A glutamate on a loop of bacterial citrate lyase acyl carrier protein marks this binding site, beside strands bearing further glutamates and a hydrophobic patch. The binder is an antibody Fv.

Target: MEERRITKIAKAGSVESNDILIMMSPGEGSLEVEIESVVYKQFGDSIRKVILDTLAEEGIKDAKVIAKDKGALDFTIRARVKTCIKRGIENEL

Starting binder: VH: QVQLVQSGAEVKKPGASVKVSCKASGYTFEIKNAHWVRQAPGQGLEWMGRITKKGGDTKYAPRLQDRVTMTRDTSTSTVYMELSSLRSEDTAVYYCARPLGDDNSGMAVWGQGTTVTVSS VL: DVVMTQSPLSLPVTLGQPASISCKSSQSLLGLLLFYGMNWFQQRPGQSPRRLIYKATNRDSGVPDRFSGSGSGTDFTLKISRVEAEDVGVYYCMQRFAPLYTFGQGTRLEIK

Predicted complex (target, then binder):
Amino acid sequence: MEERRITKIAKAGSVESNDILIMMSPGEGSLEVEIESVVYKQFGDSIRKVILDTLAEEGIKDAKVIAKDKGALDFTIRARVKTCIKRGIENEL
Amino acid sequence: QVQLVQSGAEVKKPGASVKVSCKASGYTFEIKNAHWVRQAPGQGLEWMGRITKKGGDTKYAPRLQDRVTMTRDTSTSTVYMELSSLRSEDTAVYYCARPLGDDNSGMAVWGQGTTVTVSS
Amino acid sequence: DVVMTQSPLSLPVTLGQPASISCKSSQSLLGLLLFYGMNWFQQRPGQSPRRLIYKATNRDSGVPDRFSGSGSGTDFTLKISRVEAEDVGVYYCMQRFAPLYTFGQGTRLEIK
Repeated sequence: MEERRITKIAKAGSVESNDILIMMSPGEGSLEVEIESVVYKQFGDSIRKVILDTLAEEGIKDAKVIAKDKGALDFTIRARVKTCIKRGIENEL
Repeated sequence: QVQLVQSGAEVKKPGASVKVSCKASGYTFEIKNAHWVRQAPGQGLEWMGRITKKGGDTKYAPRLQDRVTMTRDTSTSTVYMELSSLRSEDTAVYYCARPLGDDNSGMAVWGQGTTVTVSS
Repeated sequence: DVVMTQSPLSLPVTLGQPASISCKSSQSLLGLLLFYGMNWFQQRPGQSPRRLIYKATNRDSGVPDRFSGSGSGTDFTLKISRVEAEDVGVYYCMQRFAPLYTFGQGTRLEIK
């Protein structure tokens, strides 16, 4: 997968129940992923894996990512991450 | 425990260039991003720029971007900051700073500082 | 560019009393991103800066628990619950989530 770069601040999703808010900004040579979740203790590793897997599938190796989860399902997490990437890549609009 | 050791003090004339080095050493050695921050006498901290751990990609403060160059020698774990066309306003202590652990962009570890004096 | 404004710039404090330093961002759009990019530094007289707080609330290793960080939106605070003589120095906030890193002007803490 060719590497793609986040070039601007972007967000997707919401802080509503069963959703996740994803925010991204340009990185500094690596992925920095911060997760806040109402179910962090039980599902934090699972949420992190879905976020990281989706970033990898989309070719993102360099970004700052903040996720605020309110119990989102995996497919919702993936959808929000993909949308946020699209919004963060200036040339893909 | 990581230590950052910077090159010694320098005295320069206006119009000259200065190149300051910053070498990482210690128990846990790892190539990391590096930042340069300067502090003029009696003044606050000014971020100058950073160089990434991989590929040496740079980002500079806009006020300095035409005069500053940051480079890296990964074989010696050393980063360099060169400032050209020096002016008296460039008199300052120059610090390097690097992240620790998984924080690839932070400024957890600081060098001892290098005093650069620009005088006619 | 994101401007970080500290207040007060000079903070004389009696030993054993609390101290509070404010840092405000010029950019309201950063919100939660600014929170996770907020750092606080201490510079004792004649020394290099030392990071105290990262991600707005997390103490670095070796930082006494009398130091705490808080904040939301554009407003952030560093608190010292009980000032000790070794706390004399200048304190800087810094944001790193925008493309550039920016420091506040510094707050000089002195014992009166």

All structures and binding changes here are computed predictions, not measurements. HC and LC denote the binder's heavy and light chains, each numbered sequentially; residues without a chain label belong to the target. Each design alters the parent sequence, meaning the best so far.

## Design 1: LC Arg96

Does replacing LC arginine 96 with aspartate, in CDR-L3, help, hurt or make no difference?

Result: It hurts predicted binding greatly. The arginine forms a salt bridge with Glu32 and a backbone hydrogen bond to Lys64, despite that lysine's like charge. The variant has no reliable pose, plausibly because aspartate repels Glu32.

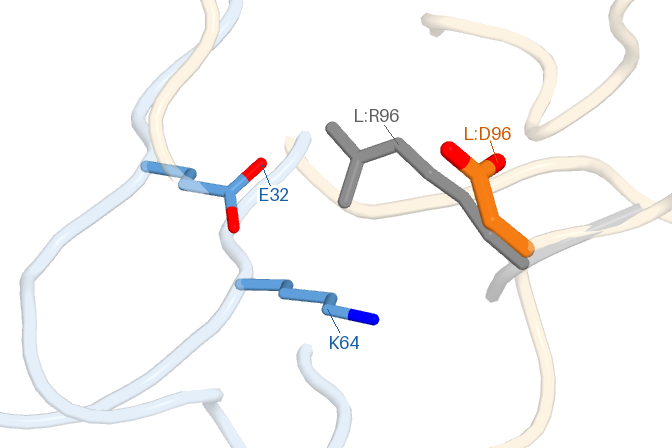
LC arginine 96 (gray) to aspartate (orange), laid onto the parent's pose, with target Glu32 and Lys64 in blue. Throughout, dashed lines are the polar contacts of just the one model drawn; the discussion ignores those that don't recur across predictions.

## Design 2: LC Leu33

Does LC leucine 33 to phenylalanine, in CDR-L1, favour binding or disfavour it?

Result: The model favours it. Leucine rests against Ile9, Met23 and Ile66. The ring gives up Ile9 but adds Met24, Ser25 and Lys64, while LC Arg96 gains a salt bridge to Glu28. Either change may contribute. This becomes the parent sequence.

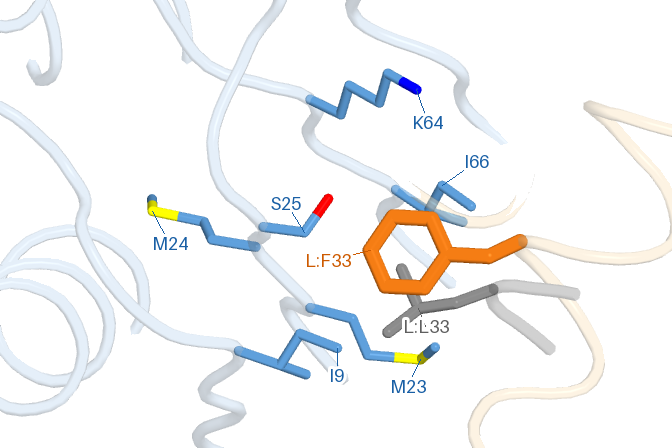
LC leucine 33 to phenylalanine, with Ile9, Met23, Met24, Ser25, Lys64 and Ile66.

## Design 3: LC Leu32

What does LC leucine 32 to isoleucine, in CDR-L1, do to binding?

Result: It impairs modelled binding. Leucine meets Met23, Ile66 and Lys68, whereas isoleucine reaches only Met23, and LC Ala98 loses Lys64. Branching nearer the backbone probably fits this surface less well.

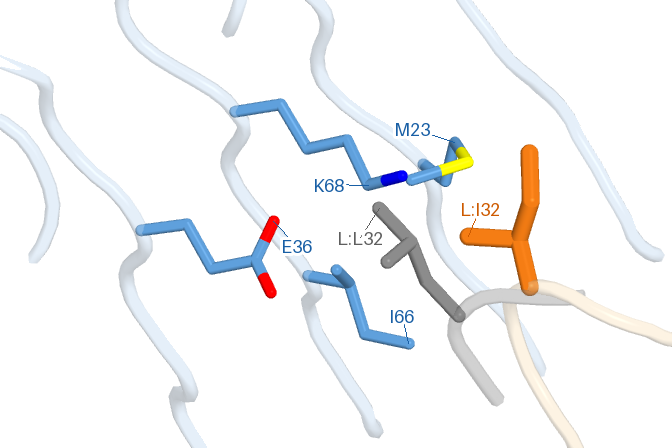
LC leucine 32 to isoleucine, with Met23, Glu36, Ile66 and Lys68.

## Design 4: LC Arg96

How does LC arginine 96 to histidine affect recognition of the target?

Result: Recognition is predicted to suffer. The salt bridges to Glu28 and Glu32 vanish, histidine only grazes Lys64, and LC Phe33 loses that lysine. Histidine is probably too short and too weakly charged to substitute.

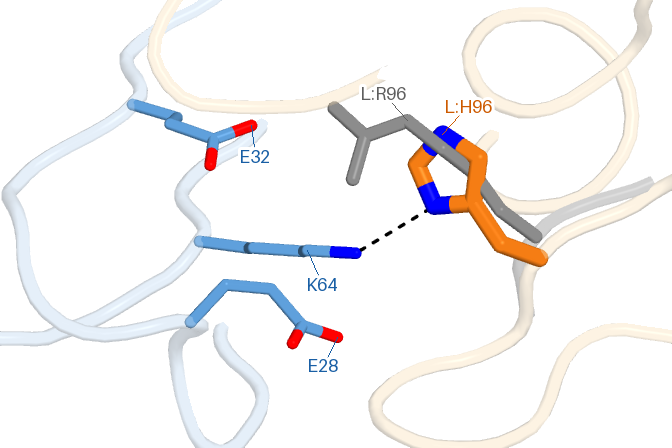
LC arginine 96 to histidine, with Glu28, Glu32 and Lys64.

## Design 5: HC Ser105

Briefly: HC serine 105 to threonine, in CDR-H3, and binding?

Result: Essentially no computed effect. Serine hydrogen-bonds to Glu28 and Glu32, while threonine makes no lasting contact, suggesting those bonds are dispensable. The parent sequence keeps serine.

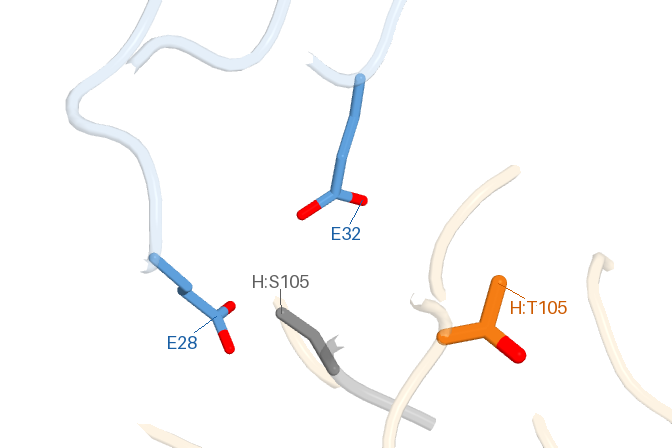
HC serine 105 to threonine, with Glu28 and Glu32.

## Design 6: HC Ser105

How would you rate HC serine 105 to arginine: helpful, harmful or neutral?

Result: Harmful, in the prediction. Arginine loses serine's hydrogen bonds without pairing steadily with any glutamate. Since threonine loses them harmlessly, the cost may lie in accommodating a long, charged side chain.

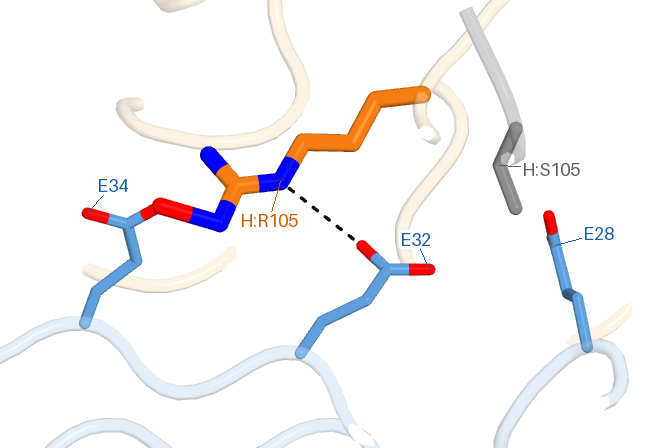
HC serine 105 to arginine, with Glu28, Glu32 and Glu34.

## Design 7: LC Lys55

Is binding favoured or disfavoured by LC lysine 55 to glutamine, in CDR-L2?

Result: Strongly disfavoured, by the model. Lysine lies against Glu34 and forms a salt bridge with it. With neutral glutamine the binder cannot be placed dependably, suggesting that this charge pair anchors it.

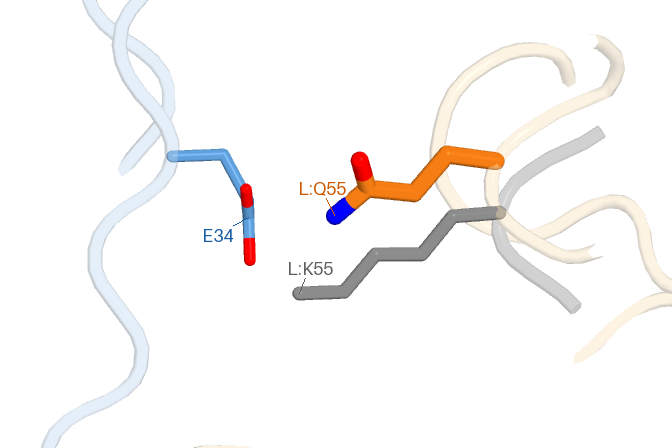
LC lysine 55 to glutamine, with Glu34.

## Design 8: LC Arg96

What happens to binding with LC arginine 96 to threonine?

Result: Predicted binding is severely impaired. The backbone hydrogen bond to Lys64 survives, but the bridges to Glu28 and Glu32 do not. The binder shifts, losing the HC Asp57 salt bridge to Arg5 and the packing of LC Phe33 against Lys64 and LC Lys55 against Glu34. Arginine seems to keep the wider interface aligned.

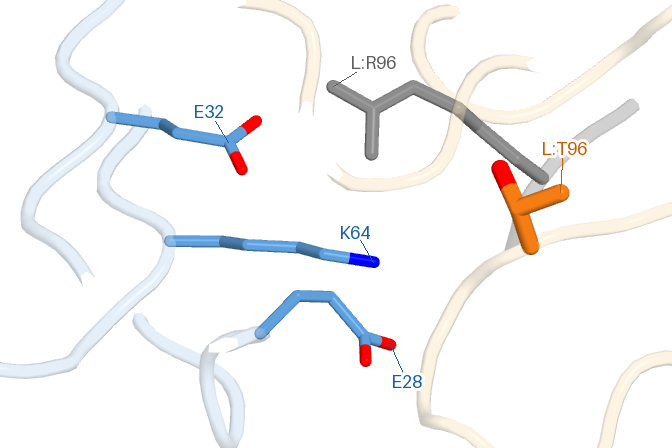
LC arginine 96 to threonine, with Glu28, Glu32 and Lys64.

## Design 9: LC Arg96

How well is the target recognised after changing LC arginine 96 to asparagine?

Result: Modelled recognition suffers badly, and no trustworthy pose emerges. A short, neutral amide presumably cannot replace arginine's attraction to Glu28 and Glu32.

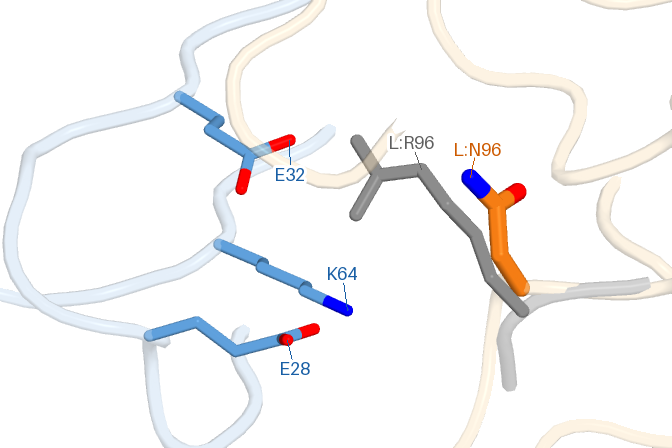
LC arginine 96 to asparagine, laid onto the parent's pose, with Glu28, Glu32 and Lys64.

## Design 10: LC Lys55

In short: LC lysine 55 to histidine and binding?

Result: Expected binding falls sharply, and the binder's placement becomes uncertain. Like glutamine, histidine lacks lysine's reach and dependable positive charge, which pairing with Glu34 appears to require.

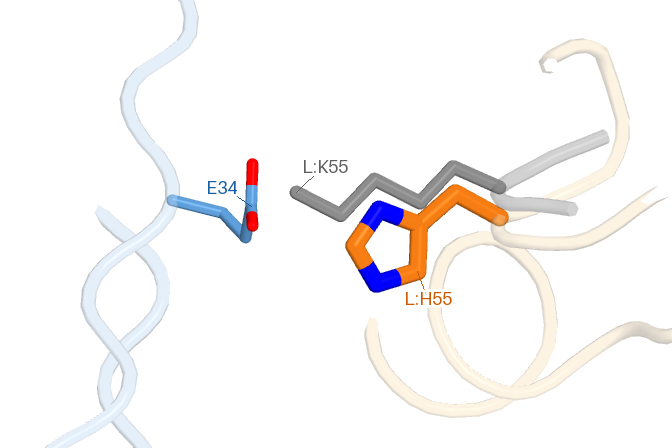
LC lysine 55 to histidine, with Glu34.

## Design 11: LC Tyr101

Is LC tyrosine 101 to phenylalanine, in CDR-L3, helpful, harmful or neutral?

Result: It is predicted to be harmful. The ring still touches Glu28, but the hydrogen bond disappears with the hydroxyl, the likely cause. Elsewhere, LC Phe97 gains Ser25 and LC Ala98 loses Lys64.

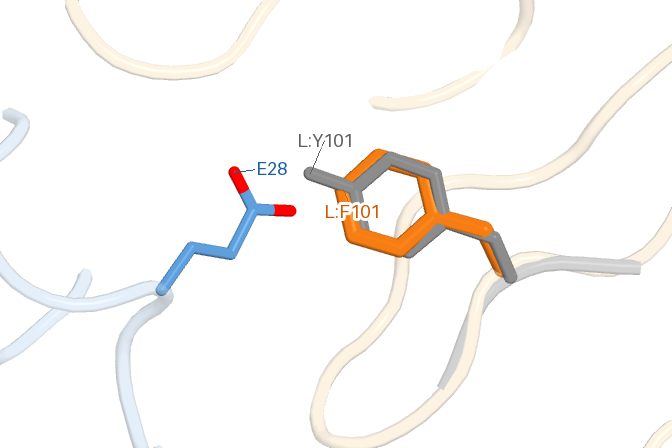
LC tyrosine 101 to phenylalanine, with Glu28 and the parent laid onto the new pose.

## Design 12: LC Phe33

Does LC phenylalanine 33 to serine work for binding or against it?

Result: Neither, the model suggests. The ring's broad packing gives way to a faint brush with Lys68, and the binder moves. LC Leu32 loses Ile66, LC Phe97 loses Ile9 and LC Ala98 loses Lys64. Perhaps in compensation, LC Leu29 finds Ile9, while LC Leu30 meets Ala10 and makes a backbone hydrogen bond to Lys11. The parent sequence keeps phenylalanine.

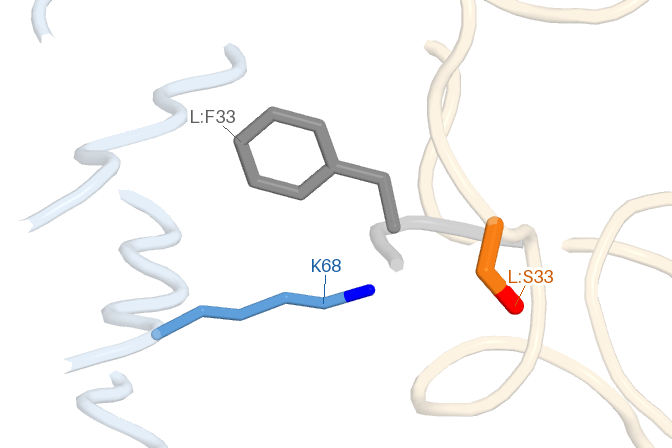
LC phenylalanine 33 to serine, with Lys68 and the parent laid onto the new pose.

## Design 13: LC Pro99

What does LC proline 99 to glutamine, in CDR-L3, do to binding?

Result: It enhances computed binding. Proline makes no persistent contact, whereas glutamine lies against Pro26 and hydrogen-bonds to the Gly27 backbone. HC Thr52 also gains Glu28, though LC Ala98 loses Lys64. A better grip on the target's loop probably explains the gain, and the replacement joins the parent sequence.

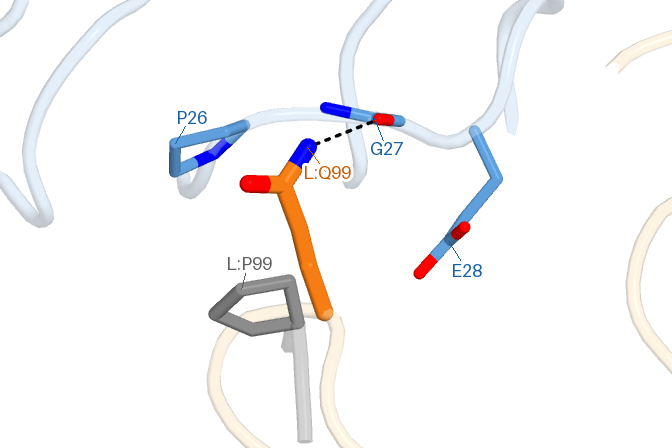
LC proline 99 to glutamine, with Pro26, Gly27 and Glu28.

## Design 14: LC Tyr101

Can you work out how LC tyrosine 101 to lysine affects recognition?

Result: Predicted recognition suffers. Lysine trades tyrosine's packing and hydrogen bond with Glu28 for a salt bridge, but sits near positive Lys64, and LC Arg96 loses its own bridge to Glu28. LC Leu30 also leaves Ile9 and Met23. New backbone hydrogen bonds from LC Arg96 and LC Phe97 to Lys64 apparently cannot compensate.

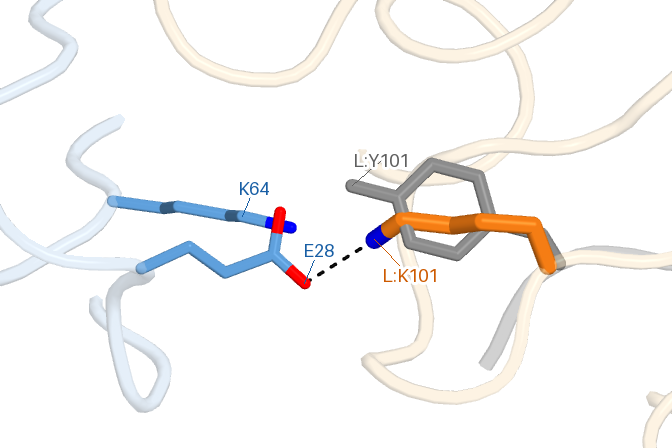
LC tyrosine 101 to lysine, with Glu28 and Lys64.

## Design 15: LC Phe33

Briefly: LC phenylalanine 33 to arginine and binding?

Result: Modelled binding is greatly impaired, with no convincing pose. The ring covers Met23 and Ile66 beside Lys64, where a large positive group is probably unwelcome, even though small, neutral serine is tolerated.

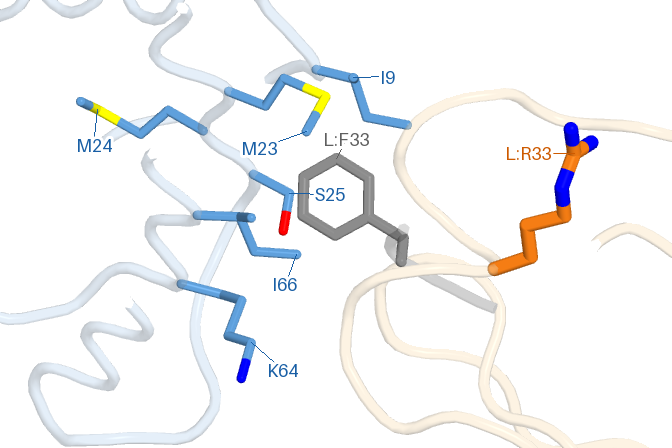
LC phenylalanine 33 to arginine, with Met23, Met24, Ser25, Lys64 and Ile66.

## Design 16: LC Leu30

Does LC leucine 30 to tyrosine, in CDR-L1, help, hurt or change nothing?

Result: It helps predicted binding. Leucine touches Ile9 and Met23, and tyrosine only Ile9, so the contacts do not explain the gain. The replacement is kept.

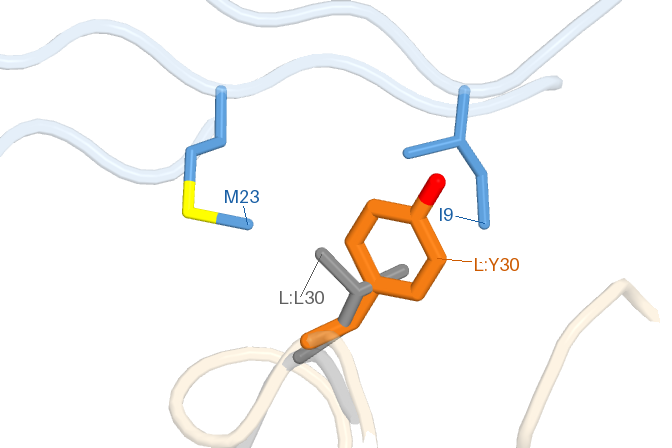
LC leucine 30 to tyrosine, with Ile9 and Met23.

## What the target wants

The best design combines LC leucine 33 to phenylalanine, LC proline 99 to glutamine and LC leucine 30 to tyrosine. It is predicted to bind far better than the start, with a confidently modelled interface.

Final binder: VH: QVQLVQSGAEVKKPGASVKVSCKASGYTFEIKNAHWVRQAPGQGLEWMGRITKKGGDTKYAPRLQDRVTMTRDTSTSTVYMELSSLRSEDTAVYYCARPLGDDNSGMAVWGQGTTVTVSS VL: DVVMTQSPLSLPVTLGQPASISCKSSQSLYGLFLFYGMNWFQQRPGQSPRRLIYKATNRDSGVPDRFSGSGSGTDFTLKISRVEAEDVGVYYCMQRFAQLYTFGQGTRLEIK

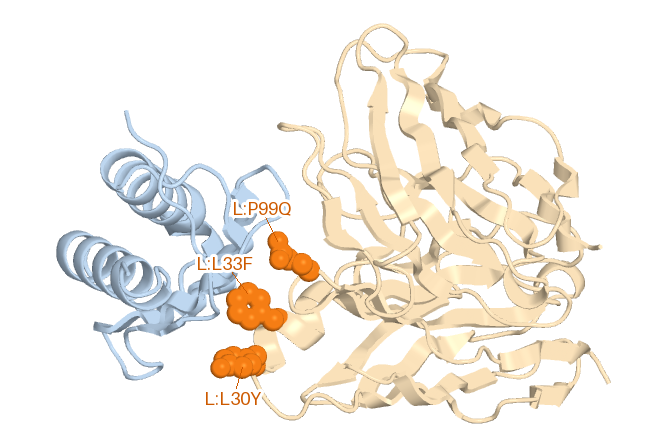
The final complex, with the target pale blue, the binder pale orange and the replaced side chains as orange spheres.

The predictions favour long, positive side chains at particular places: LC Arg96 for Glu28 and Glu32, and LC Lys55 for Glu34. On the target's loop they favour neutral hydrogen-bonding groups, with LC Tyr101 at Glu28 and LC Gln99 at the Gly27 backbone. Over Met23 and Ile66 they prefer leucine at LC 32 and phenylalanine at LC 33, although serine at LC 33 fares similarly in a shifted pose. Near Ile9, they favour tyrosine at LC 30.

HC Asn33 and HC Arg50 also engage Glu28, HC Asp57 pairs with Arg5, and LC Tyr36 bonds to Glu36, but their importance is untested.

The predictions argue against neutralising LC 55 or LC 96, making LC 96 acidic, moving the branch at LC 32, or removing the hydroxyl at LC 101. Acidic as the site is, they also disfavour added positive charge at LC 33, LC 101 and HC 105.